# Reading a nanobody interface on a TetR-type protein

Our target is an HTH tetR-type domain-containing protein: MSTPPLRKDAARNWRHIVEIARQYVDDGKSLQLNDVARTASIGVATVYRHFPTPEALLETVALPTIEKLLRRAEHALAEDDPWMALREFLAAVIEVLLTDPAVPPVFAAATDTLEHTGDLKRRLATAFAELLARAHAAGVIDSGVTESDMTPLMCGIAYAANIQSALDPTERATLGLRYLDLLLTGLHRP

Our starting binder is a nanobody of 122 residues: EVQLVESGGGVVQPGGSLRLSCAASGFSLIYIFVYWYRQAAGIERELIASIDYMDDTYYVDSVKGRFTISRDNSENTMYLQMNSLRAEDTGLYYCASYAYNREDGSKLRGYWGQGTLVTVSS

The site is mostly helical. On the target, Ala11, Trp14, Val18, Leu63 and Pro64 offer nonpolar surface, while Arg15, Glu67, Lys68, Arg71 and His116 supply charged and polar partners. The nanobody meets them mainly with its three binding loops, CDR1, CDR2 and CDR3. We number each chain sequentially, without an antibody numbering scheme.

All the structures and binding outcomes here come from computational prediction, and none is measured. In each round we compare a variant with the parent sequence, meaning the best design so far.

## 1. Phe33His

Phe33His, applied to this nanobody, yields a far looser predicted binder. In the parent, this CDR1 phenylalanine rests against the target's Leu63, Glu67 and His116. With histidine, the nanobody cannot be placed reliably. Histidine is also a flat ring, but smaller and more polar, so we infer that the position prefers a nonpolar face. We keep Phe33.

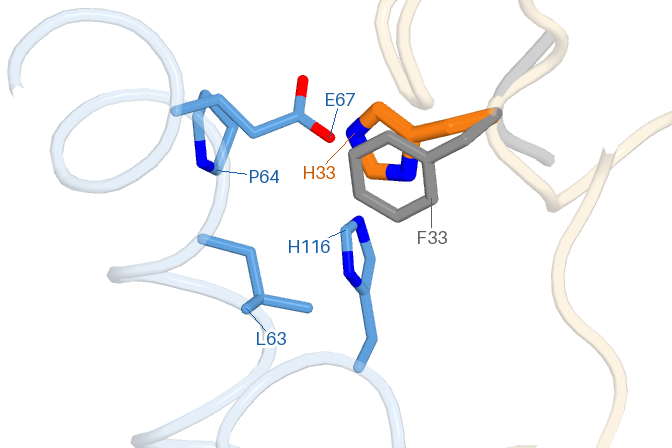
Phe33His laid onto the parent's pose, with the old side chain in gray, the new one in orange, and target Leu63, Pro64, Glu67 and His116 in blue. Dashes in these pictures mark polar contacts in a single prediction; only those that persist from model to model count as bonds in the text.

## 2. Met54Lys

Met54Lys is predicted to be highly detrimental to binding, relative to the parent sequence. The methionine, in CDR2, lies against target Glu19, and the variant has no dependable binding geometry. You might expect lysine to pair well with glutamate, so the contacts leave this result unexplained. Met54 stays.

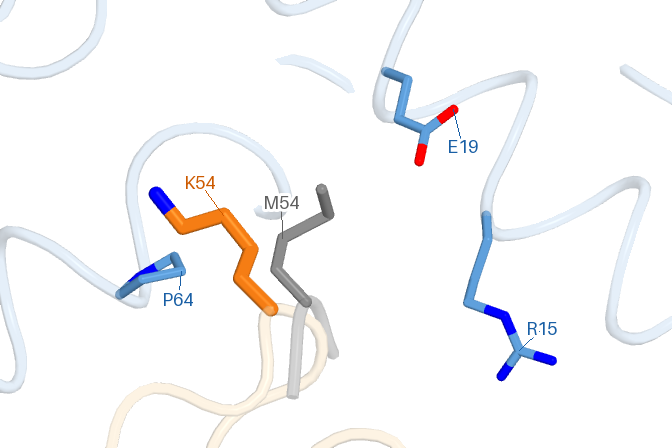
Met54Lys, shown with target Arg15, Glu19 and Pro64.

## 3. Arg102Glu

The Arg102Glu variant's computed affinity rises far above the parent's. The CDR3 arginine only grazes target Leu6, Arg7 and Lys8. Glutamate settles against target Ala10, and the binder's Tyr100 gains a hydrogen bond to target His50.

Notice that the old side chain brings a positive charge toward a positive stretch of the target. Reversing that charge plausibly relieves repulsion, although no new salt bridge appears. We carry Glu102 forward.

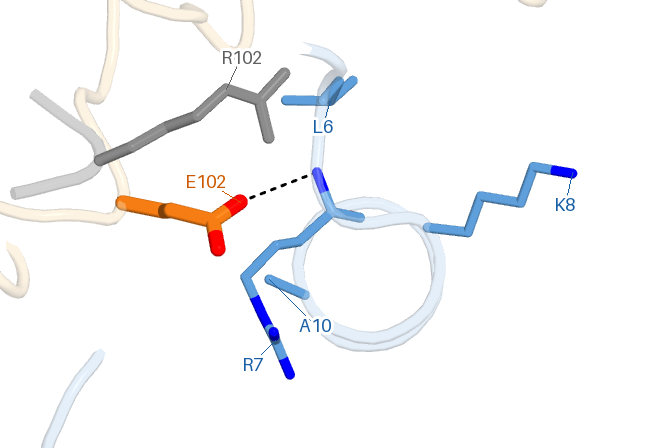
Arg102Glu, shown with target Leu6, Arg7, Lys8 and Ala10.

## 4. Tyr58Asn

Next is Tyr58Asn, and predicted affinity worsens sharply. Tyr58, in CDR2, lies against target Arg71, whereas the asparagine variant finds no convincing fit. An aromatic ring gives arginine a broad surface to rest on, which a short amide probably cannot supply. The parent is unchanged.

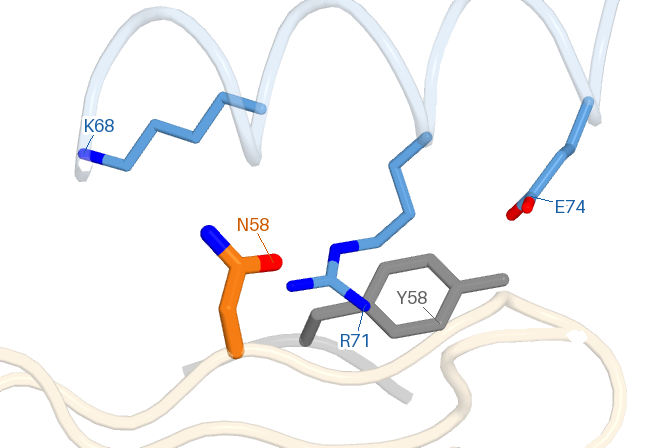
Tyr58Asn, shown with target Lys68, Arg71 and Glu74.

## 5. Lys107Pro

Applied to the parent, Lys107Pro yields a tighter predicted binder. The CDR3 lysine has no lasting partner, while proline rests against target Pro52. Elsewhere, binder Asn76 gains a hydrogen bond to target Arg7, and binder Tyr100 trades its bond to target His50 for one to the backbone of target Ala10. Binder Phe33 loses touch with target His116, and binder Tyr53 loses a bond to the backbone of target Thr60.

Proline adds nonpolar contact and restricts the loop's backbone, and either could explain the gain. Pro107 joins the parent sequence.

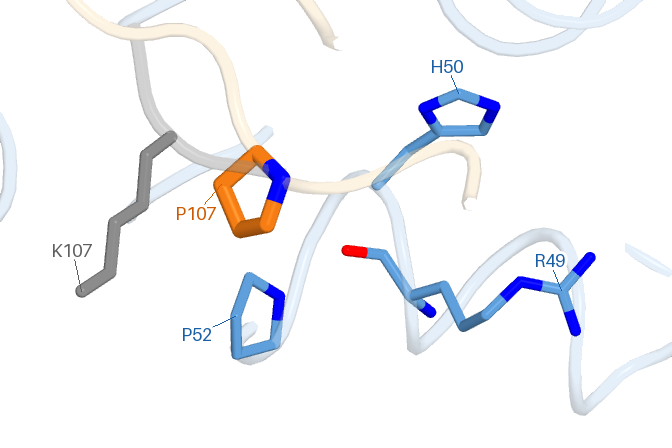
Lys107Pro, shown with target Arg49, His50 and Pro52.

## 6. Tyr53Phe

Tyr53Phe is expected to be detrimental to binding, compared with the parent. Either ring at this CDR2 position covers target Trp14, Val18 and Pro64. Phenylalanine, however, lacks the hydroxyl, and the hydrogen bond to the backbone of target Val61 disappears.

The new residue's own backbone bonds to target Arg15, and other contacts rearrange, without making up the difference. We infer that the hydroxyl helps anchor the ring, and we keep Tyr53.

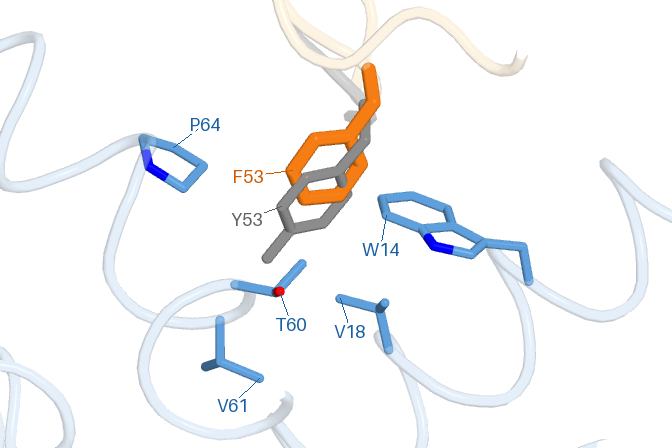
Tyr53Phe, shown with target Trp14, Val18, Thr60, Val61 and Pro64.

## 7. Tyr35Leu and Asp104Glu

With Tyr35Leu and Asp104Glu, modelled affinity sinks far below the parent's. Tyr35, in CDR1, leans on target Glu67 and hydrogen-bonds to both it and target His116. Asp104, in CDR3, bonds through its backbone to target Arg49. The variant has no reliable placement.

Leucine cannot make tyrosine's side-chain hydrogen bonds, which makes it the natural suspect, but this round cannot separate the replacements. We take neither.

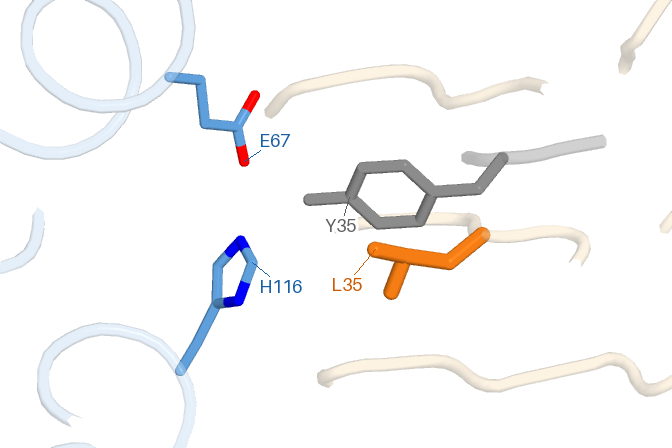
Tyr35Leu, shown with target Glu67 and His116.

## 8. Phe33Glu and Tyr53Asp

Now we have Phe33Glu with Tyr53Asp, and predicted affinity falls steeply. In the current parent, Phe33 covers target Leu63 and Pro64, while Tyr53 covers target Trp14, Val18 and Pro64 and bonds to the target's backbone at Val61. The variant gives no trustworthy complex.

Burying carboxylates against nonpolar surface is costly because they must shed water. That may apply at either position or both, and both rings stay.

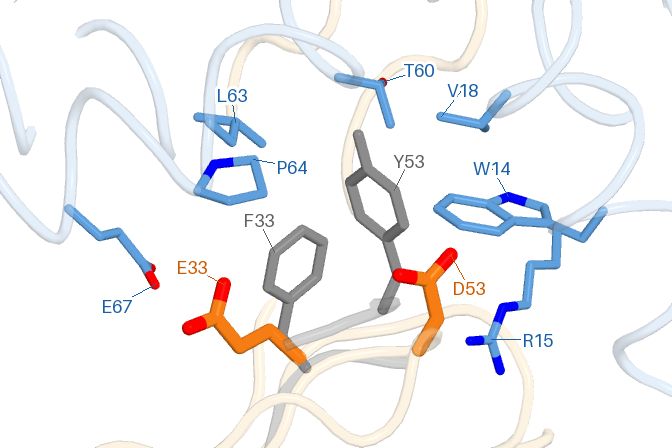
Phe33Glu and Tyr53Asp laid onto the parent's pose, with target residues including Trp14, Val18, Leu63 and Pro64.

## 9. Ile30Val and Asp52Ala

Ile30Val and Asp52Ala together yield a much looser predicted binder. In the parent, Ile30 of CDR1 touches target Ala11, and Asp52 of CDR2 touches target Pro64. Once both are shortened, the nanobody's position becomes uncertain. Even small trims may spoil a close fit, though we cannot say which matters here. Neither goes forward.

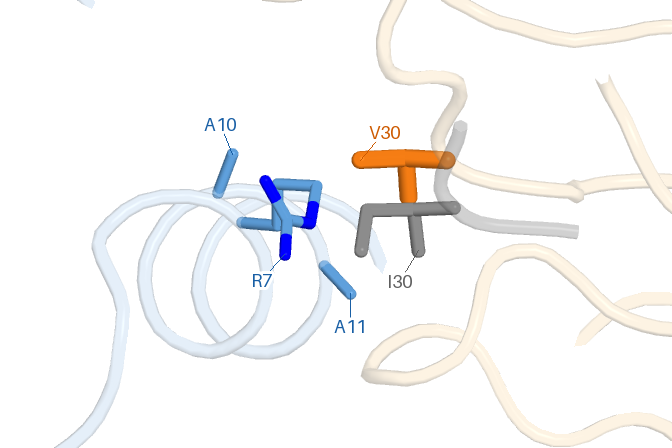
Ile30Val, shown with target Arg7, Ala10 and Ala11.

## 10. Tyr98Asn

Relative to the parent, Tyr98Asn is predicted to harm binding severely. The CDR3 tyrosine rests on target His116, and asparagine keeps that contact and even adds a hydrogen bond to it. But the nanobody shifts. Its Asn76 loses target Arg7, its Tyr100 loses contacts with target Ala10 and His50, and its own Arg71 comes close to the like-charged target Arg15.

The ring may help set the binder's orientation, a role that a local hydrogen bond apparently cannot replace. Tyr98 remains.

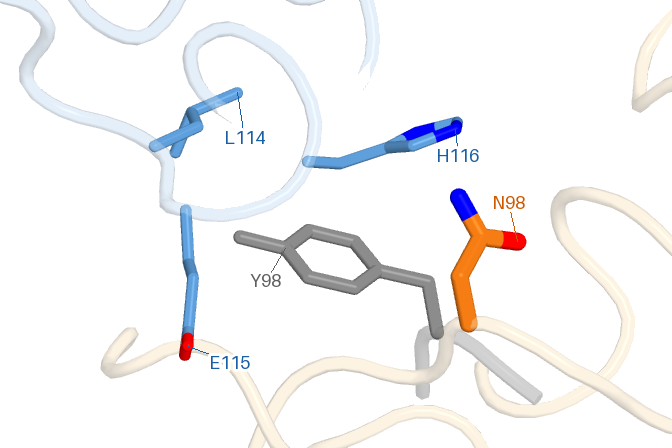
Tyr98Asn, shown with target Leu114, Glu115 and His116.

## 11. Ile32Gly and Met54Asp

The computed affinity of the Ile32Gly and Met54Asp variant drops far below the parent's. Ile32, in CDR1, sits against target Trp14, while binder Met54 now only brushes target Arg15. Neither new residue holds a steady contact. The binder moves, bringing its Tyr31 onto target Ala11 and Trp14 and its Pro107 off target Pro52.

Glycine removes nonpolar cover and may loosen the loop, but the aspartate could contribute too. We keep the parent.

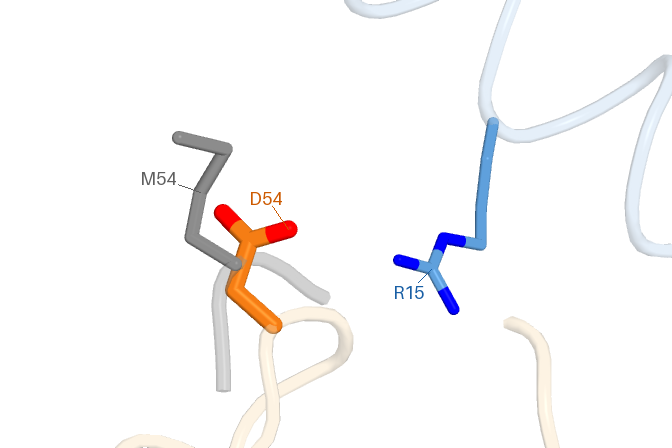
Met54Asp, shown with target Arg15.

## 12. Asp52Ser

We turn to Asp52Ser, and predicted affinity worsens greatly. The parent's aspartate touches target Pro64, and with serine no dependable arrangement emerges. That contact hardly explains so large an effect. Perhaps aspartate supports the shape of CDR2, which would also fit the alanine variant in round 9. Asp52 stays.

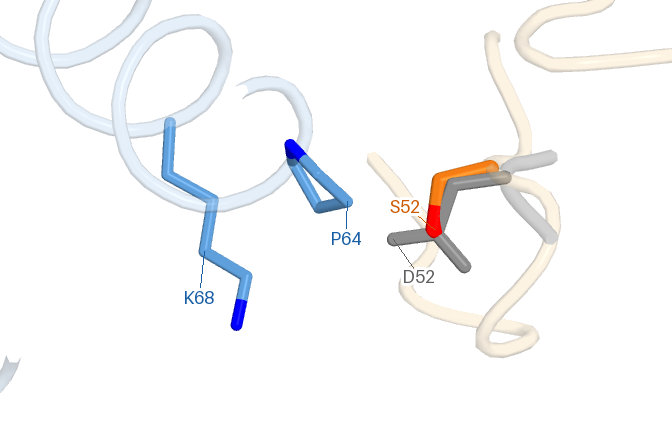
Asp52Ser, shown with target Pro64 and Lys68.

## 13. Pro107Gly

Pro107Gly, applied to the parent, yields a looser predicted binder. Glycine gives up the contact with target Pro52 and finds no steady substitute. Among other rearrangements, binder Asn76 loses target Arg7, and binder Tyr100 loses contacts with target Ala10 and Trp14 while bonding to the backbone of target Arg49.

Proline is thus favored over both lysine and glycine, consistent with a benefit from its compact, rigid ring. We retain it.

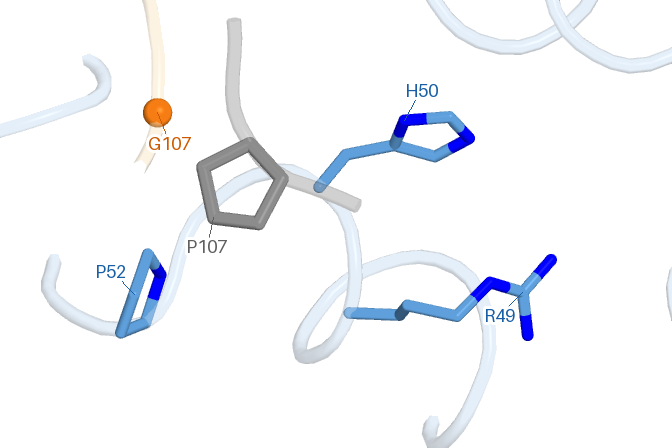
Pro107Gly, shown with target Arg49, His50 and Pro52.

## 14. Tyr35Asn

Tyr35Asn is expected to be strongly detrimental to binding, relative to the parent. The tyrosine hydrogen-bonds to target Glu67 and His116, and the variant cannot be positioned with confidence. Asparagine can form hydrogen bonds, but is probably too short to reach these partners. Alongside the leucine variant in round 7, this suggests a need for both reach and a polar tip. We keep Tyr35.

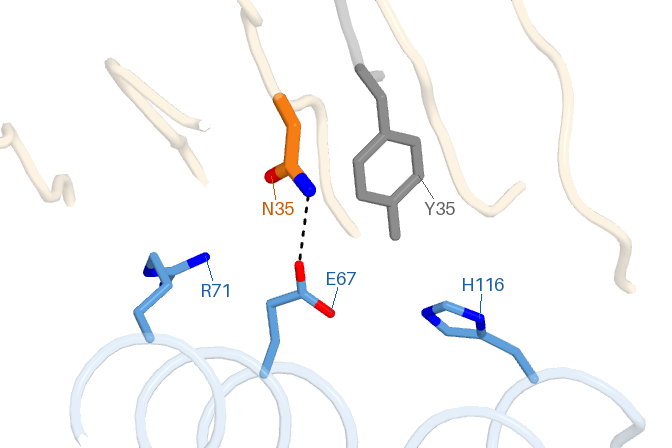
Tyr35Asn, shown with target Glu67, Arg71 and His116.

## 15. Asp104Thr and Leu108Asn

With Asp104Thr and Leu108Asn, modelled affinity rises above the parent's. Both CDR3 positions actually give up contacts. Thr104 lacks the aspartate's backbone bond to target Arg49, and where Leu108 rests on target Trp14, Asn108 merely skims target Leu114.

Elsewhere, binder Phe33 regains target His116, binder Tyr53 bonds to the backbone of target Thr60, and binder Tyr98 reaches target Glu115. Binder Asp52 leaves target Pro64, and binder Tyr100 loses contacts with target Ala10 and Trp14. The interface may settle more comfortably overall, but the contacts give no clear explanation, and neither replacement can take the credit alone. We keep both.

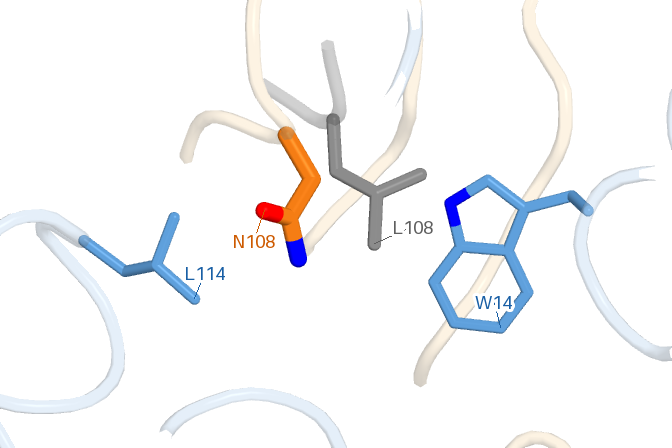
Leu108Asn, shown with target Trp14 and Leu114.

## What this target wants from a binder

The best design of the series carries Arg102Glu, Asp104Thr, Lys107Pro and Leu108Asn: EVQLVESGGGVVQPGGSLRLSCAASGFSLIYIFVYWYRQAAGIERELIASIDYMDDTYYVDSVKGRFTISRDNSENTMYLQMNSLRAEDTGLYYCASYAYNEETGSPNRGYWGQGTLVTVSS

Its interface is modelled with confidence, and its predicted binding is far better than the starting design's.

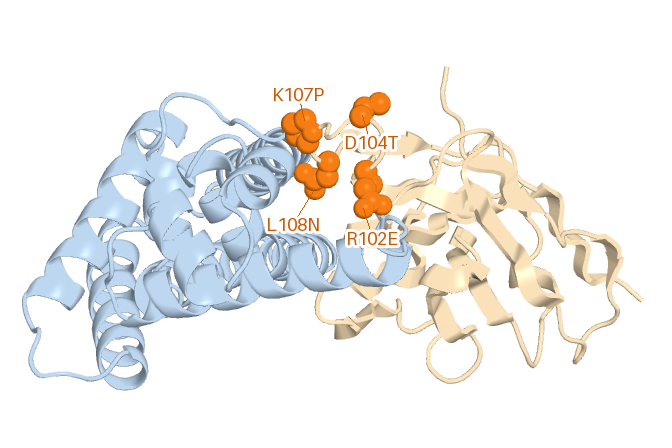
The whole final complex, with the target in pale blue, the binder in pale orange, and side chains that differ from the start as orange spheres.

The predictions favor an aromatic core on the binder. Phe33 and Tyr53 cover the nonpolar surface around target Pro64, with Tyr53 also bonding to the target's backbone. Tyr35 reaches target Glu67 and His116, Tyr58 supports target Arg71, and Tyr98 lies against target Glu115 and His116.

Around that core, binder Ile30 meets target Ala10 and Ala11, and binder Ile32 meets target Trp14, though neither is tested alone. Binder Asp55 and Asp56, never varied, form salt bridges with target Arg15 and Lys68 respectively. In CDR3, the predictions favor glutamate over arginine at 102, proline at 107 beside target Pro52, and the polar pair Thr104 and Asn108.

They disfavor swapping the binder's core rings for smaller or charged side chains, removing the hydroxyl of Tyr53, and putting serine at 52 or lysine at 54. On this surface, a nearby opposite charge or an added hydrogen bond does not guarantee better predicted binding, so judge each replacement by what happens to the whole interface.